# Mutating a minibinder against a radical SAM domain protein

A tryptophan lies on a helical surface of the target, a radical SAM domain protein from Nitrososphaeria, between a largely nonpolar stretch and a group of basic residues. A 94-residue minibinder covers this surface, chiefly with its first and fourth helices. Every structure and effect described here comes from computational prediction, and no binding was measured.

Target sequence: MQKILNDNHWFPAATIIIGWPDETPDDVQYTIDMMSDFREMNFRGLVAPLLYQDFSEKNSMHFGNLNEAQFTLFWKCWENNLRVINDIIPIILRNKTYGPPMKVFMYGILKAGTWAIMRYLRGLCKDLFNGRTPDEIIDKYARSRSISAPKIQTKKL

Starting binder: DDDDIEDFVEFAQVFIDVLELIINFIDDDDEDDKEMKEAIREMIEILRKALDDPDNPDKVKEYIKELMDVVDDNDFDFFQDFLIFFVNILLDLI

Predicted complex (target, then binder):
Amino acid sequence: MQKILNDNHWFPAATIIIGWPDETPDDVQYTIDMMSDFREMNFRGLVAPLLYQDFSEKNSMHFGNLNEAQFTLFWKCWENNLRVINDIIPIILRNKTYGPPMKVFMYGILKAGTWAIMRYLRGLCKDLFNGRTPDEIIDKYARSRSISAPKIQTKKL
Amino acid sequence: DDDDIEDFVEFAQVFIDVLELIINFIDDDDEDDKEMKEAIREMIEILRKALDDPDNPDKVKEYIKELMDVVDDNDFDFFQDFLIFFVNILLDLI
Repeated sequence: MQKILNDNHWFPAATIIIGWPDETPDDVQYTIDMMSDFREMNFRGLVAPLLYQDFSEKNSMHFGNLNEAQFTLFWKCWENNLRVINDIIPIILRNKTYGPPMKVFMYGILKAGTWAIMRYLRGLCKDLFNGRTPDEIIDKYARSRSISAPKIQTKKL
Repeated sequence: DDDDIEDFVEFAQVFIDVLELIINFIDDDDEDDKEMKEAIREMIEILRKALDDPDNPDKVKEYIKELMDVVDDNDFDFFQDFLIFFVNILLDLI
């Protein structure tokens, strides 16, 4: 799906819902692997991770309730967005519609905003997972495709 | 502390990238533009000095004070408030 959008649009945007009531660990891992695929293909699309919200709020997901896999997916989405923003920026800066002050403002807000989000997620990781860093968490859910040699993928939960 | 140092280094690099972008947009048409570019180059140099030894808090604080002085002592026109905002983020990190 996202590959087809890439072929037809410069900068597609998608959303991913995390933490819905019937979500399984395999569902989360599948989406983590999809984000790894986006990195490998250099997918130029933003992926907004959203926490599940129920109208009644009984089953609503909160940041305090993320497990390690769900946090990993949230983190991978923002790594993707940082990569895509860095790829988009030269195109924005060449756009003649915006004057230099607006280009500087957009650039600075995009870069500072993604920095702030990643900083927030580092703090959240420490709060949720006994002081561990994102690097200590996300490696457990890493999957990669090998062109020449297989990589052993493990899921820890 | 180690997380604060990492956050500072990452944001200081963002700030350098913003300053380099501003230089690319300033024309060399008059003396005011040349003075603005020189001030921005000084800001970049100060940030790079802070990045050379980011776990020395006394020197980092001294460099960020120098950075604030450059922003306050020069006229950056419509970039002024934006630059002050970025310096304040660095101050919050140290």

Each candidate carries one mutation in the binder and is compared with the template, the best design up to that point.

## Phe82Trp

Phe82, in the binder's fourth helix, rests against target Val104, Phe105 and Gly108. Replacing it with tryptophan is predicted to be strongly deleterious. The indole keeps Phe105 and Gly108 and reaches Ile109, but loses Val104, which suggests that the larger ring sits differently on the helix.

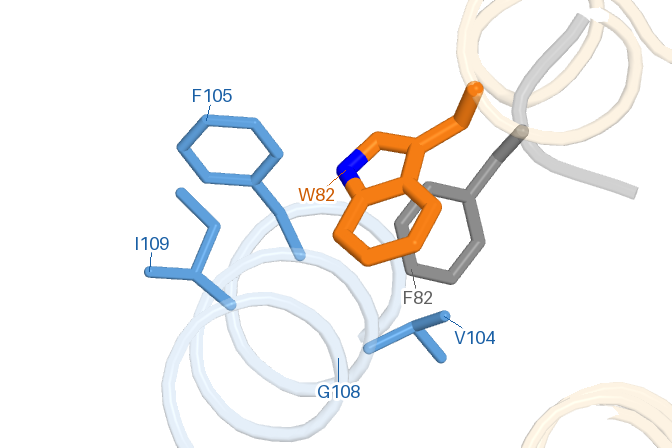
Phe82Trp near target Val104, Phe105, Gly108 and Ile109, with the old side chain gray, the new one orange and target residues blue. Here and below, any dashes link polar atoms that lie close in one sampled model; the text follows the consensus of the predictions, so the two can differ.

## Leu21Gln

In the first helix, binder Leu21 touches target Leu93, Val104 and Tyr107. With glutamine here, predicted binding is much weaker. Gln21 keeps only Tyr107 and adds Pro90, while other contacts rearrange, including a new salt bridge from binder Asp17 to target Lys111. A polar amide probably suits this hydrophobic patch poorly.

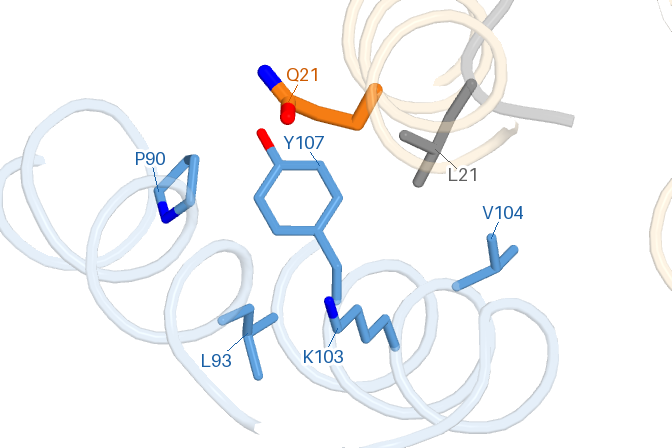
Leu21Gln with target Pro90, Leu93, Val104 and Tyr107.

## Glu6Phe

Binder Glu6, early in the first helix, has no persistent partner on the target. The calculation strongly disfavors phenylalanine and yields no reliable complex. With no contact to lose, the interface offers no clear explanation.

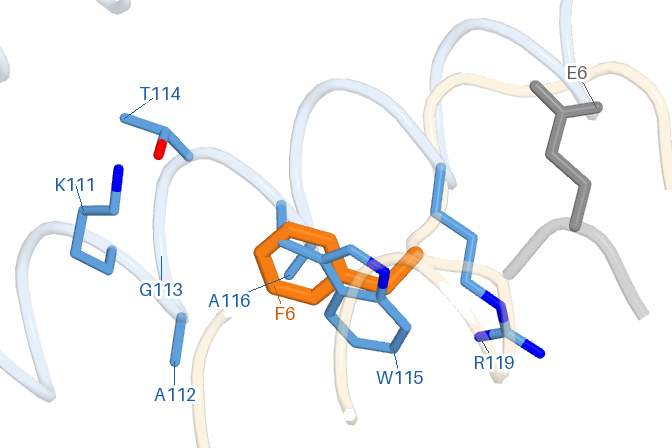
Glu6Phe overlaid on the template's pose, near target Ala112, Trp115 and Arg119.

## Asp7Gln

The neighboring Asp7 forms salt bridges with target Arg119 and Arg122 and a hydrogen bond, involving the backbone, with Trp115. Predicted affinity falls sharply with glutamine. The binder's placement becomes uncertain, plausibly because a neutral amide cannot replace the carboxylate's charge pairing.

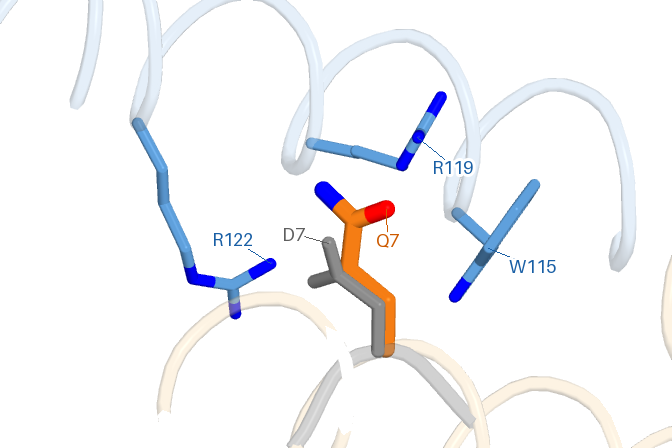
Asp7Gln overlaid on the template's pose, with target Trp115, Arg119 and Arg122.

## Phe25Pro

Further along the first helix, binder Phe25 covers target Pro100, Lys103 and Val104. Proline is predicted to be highly deleterious, and no dependable pose emerges. It removes the aromatic ring and a backbone hydrogen-bond donor, so lost packing and helix distortion may both contribute.

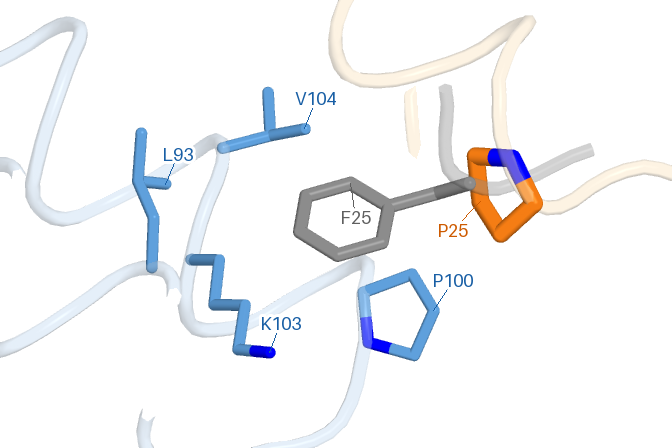
Phe25Pro beside target Pro100, Lys103 and Val104.

## Glu6Arg

The binder's unengaged Glu6 now becomes arginine. Predicted binding is stronger, and this candidate becomes the template. Arg6 lies against target Arg122 despite their like charges. Flat guanidinium groups can stack, and such an interaction may offset the repulsion.

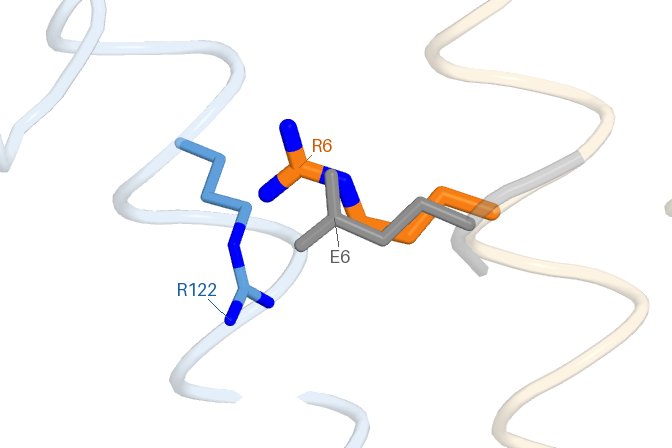
Glu6Arg next to target Arg122.

## Glu10Val

One turn away, binder Glu10 touches target Trp115 and forms a salt bridge with Arg122. Valine is strongly disfavored by the calculation, which cannot place the binder with confidence. The short, neutral side chain cannot pair with Arg122, and it may leave the repulsion from binder Arg6 less well balanced.

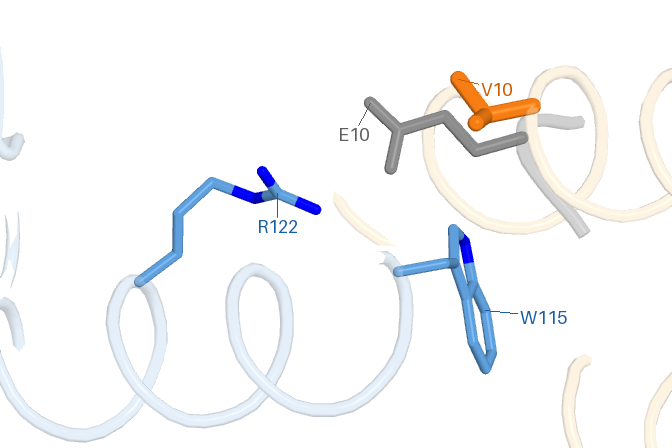
Glu10Val with target Trp115 and Arg122.

## Phe86His

Phe86, in the binder's fourth helix, lies over target Gly108 and Ala112. Predicted affinity falls with histidine. His86 makes no lasting contact, and binder Phe82 loses a contact it has with target Ile109 in this template, although two others appear elsewhere. The smaller, more polar ring probably covers this flat surface less well.

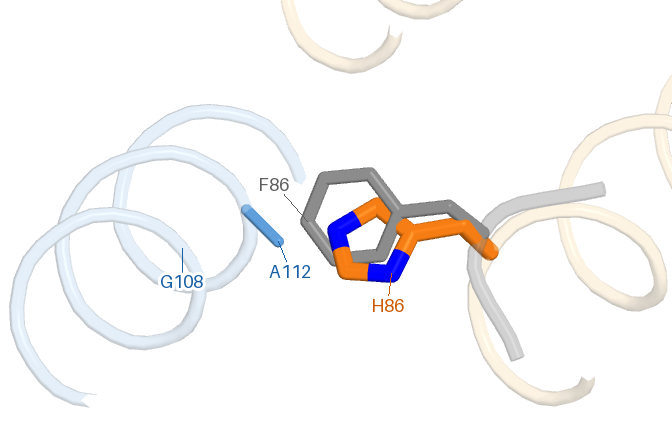
Phe86His opposite target Gly108 and Ala112.

## Asp7Gln on the Arg6 template

In this background, binder Asp7 contacts only target Arg119, through packing and a salt bridge. Glutamine is again predicted to be severely deleterious. The complex is once more poorly defined, suggesting that the negative charge matters even with a single arginine partner.

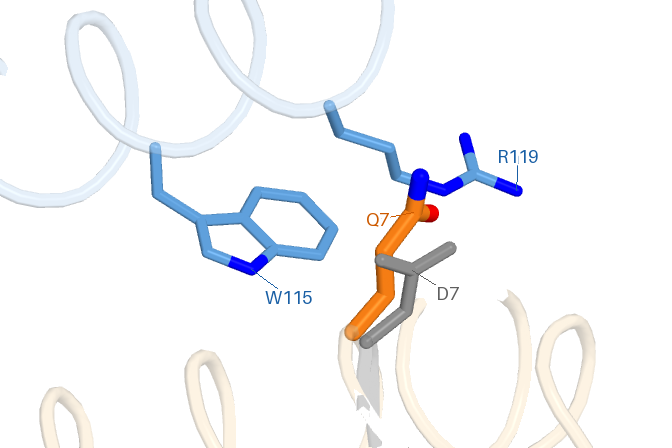
Asp7Gln overlaid on the template's pose, near target Trp115 and Arg119.

## Phe11Arg

Binder Phe11, in the first helix, nestles against target Ala112 and Trp115. Arginine makes predicted binding far weaker, leaving no trustworthy pose. A likely cause is the exchange of a hydrophobic ring for a charge that is costly to bury, close to an already basic region.

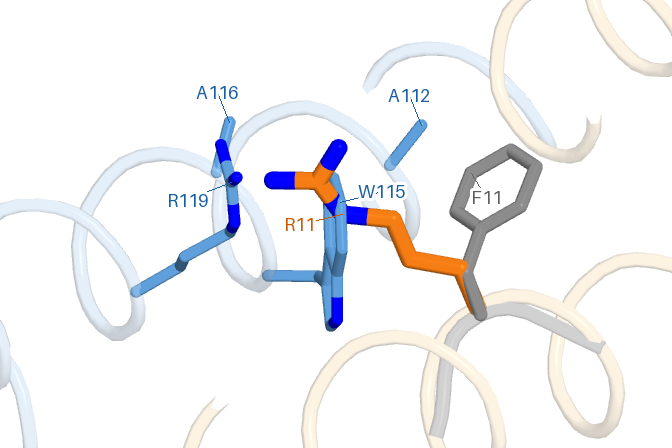
Phe11Arg overlaid on the template's pose, with target Ala112, Trp115 and Arg119.

## Arg6Lys

Binder Arg6, which leans on target Arg122, is changed to lysine. The calculation disfavors this candidate. Lys6 remains near the like charge but no longer packs against Arg122, so the advantage of arginine seems to lie in its shape more than in positive charge alone.

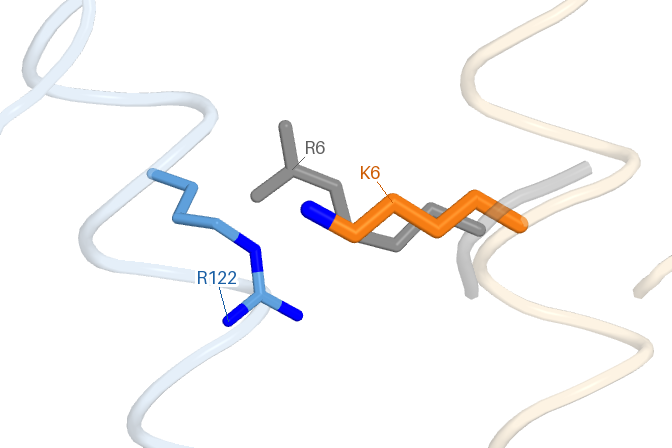
Arg6Lys next to target Arg122.

## Val18Tyr

Midway along the first helix, binder Val18 touches target Tyr107. Introducing tyrosine causes a large fall in predicted affinity. No reliable binding mode is found, perhaps because the bulky ring cannot fit where valine does.

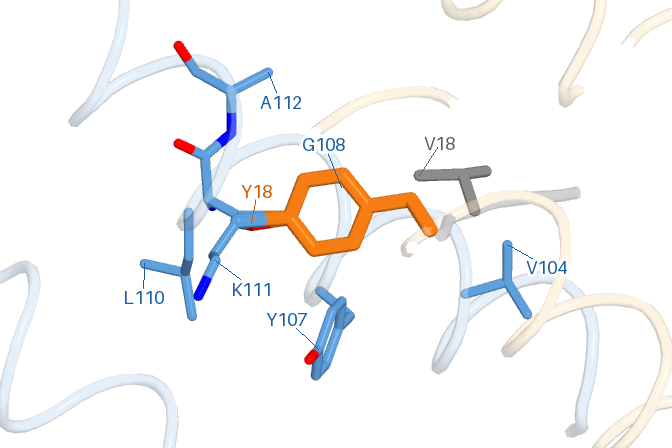
Val18Tyr near target Val104, Tyr107, Gly108 and Lys111.

## Phe79Tyr

Phe79, at the start of the binder's fourth helix, meets target Pro101 and Val104. Tyrosine is predicted to be beneficial and joins Arg6 in the template. The ring keeps both partners, and the distant hydrogen bond between binder Asp7 and target Trp115 returns. The hydroxyl has no evident partner, so the local contacts do not explain the gain.

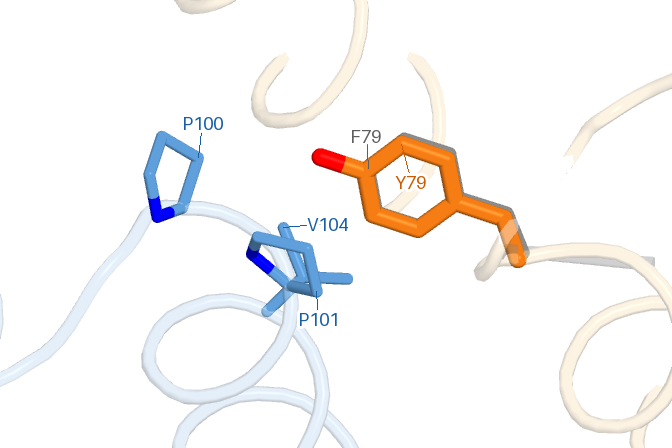
Phe79Tyr with target Pro100, Pro101 and Val104.

## Leu21Lys

Binder Leu21, still touching target Leu93, Val104 and Tyr107, is replaced by lysine. Predicted binding is weaker. Lys21 retains Leu93 and Tyr107 but, like glutamine, loses Val104. Its methylene groups may supply some nonpolar contact without matching the fit of branched leucine.

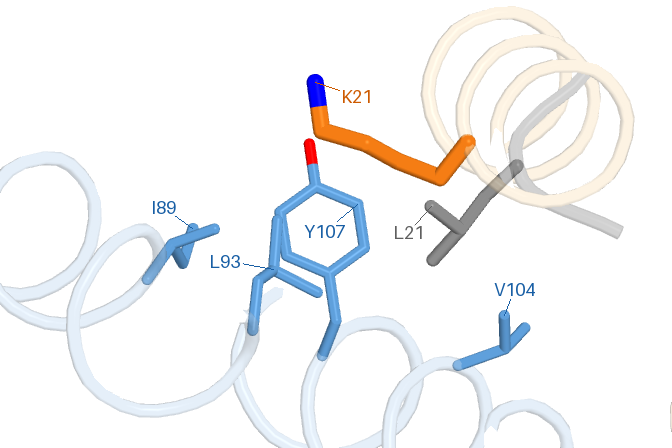
Leu21Lys among target Leu93, Val104 and Tyr107.

## Tyr79Ile

Binder Tyr79 rests on target Pro101 and Val104. Isoleucine in its place is heavily disfavored by the calculation. Ile79 holds neither contact, binder Phe82 loses target Val104, and the Asp7 hydrogen bond disappears. Hydrophobicity alone seems insufficient here without the reach and flat face of an aromatic ring.

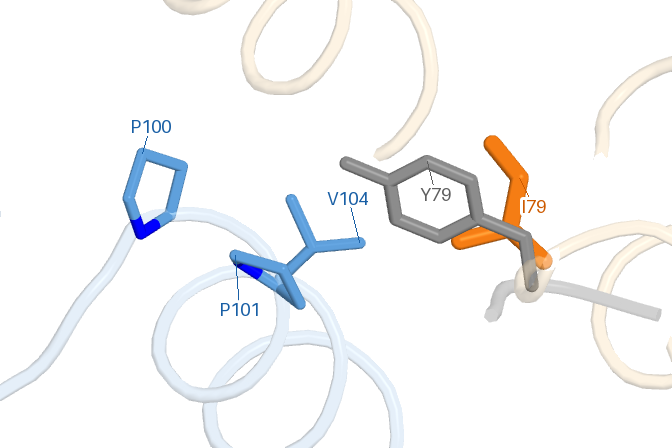
Tyr79Ile near target Pro100, Pro101 and Val104.

## The final design

The best design is Glu6Arg + Phe79Tyr. Its predicted binding is much stronger than that of the starting binder, and its interface is modelled with confidence.

Final binder: DDDDIRDFVEFAQVFIDVLELIINFIDDDDEDDKEMKEAIREMIEILRKALDDPDNPDKVKEYIKELMDVVDDNDFDFYQDFLIFFVNILLDLI

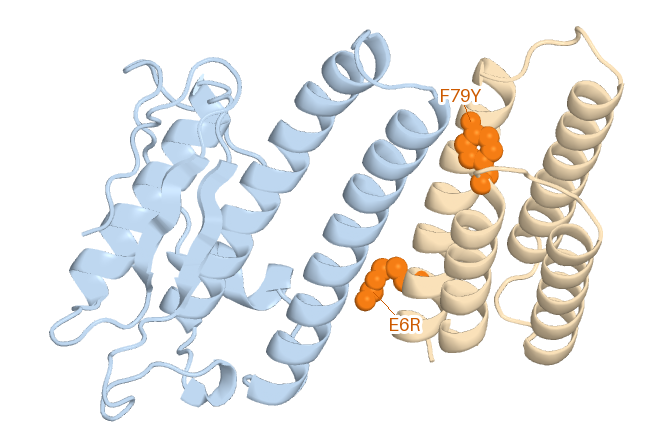
The final complex, with the target pale blue, the binder pale orange and the Glu6Arg + Phe79Tyr side chains as orange spheres.

## What the target asks of a binder

The predictions favor closely fitted hydrophobic side chains along the target surface from Pro100 to Trp115. On the binder, these are phenylalanines at 11, 25, 82 and 86, a compact valine at 18, leucine at 21, and an aromatic ring at 79, preferably tyrosine. Facing target Arg119 and Arg122, they favor acidic residues at binder positions 7 and 10, with arginine at 6. Other contacts, such as the salt bridge from binder Asp3 to target Lys126, persist but are untested.

The calculations argue against neutralizing binder Asp7 or Glu10, placing polar or charged groups at 11, 21 or 86, enlarging 18 or 82, and putting proline at 25. Similar chemistry is no guarantee of a similar result, since lysine does not stand in for arginine at 6, nor isoleucine for tyrosine at 79.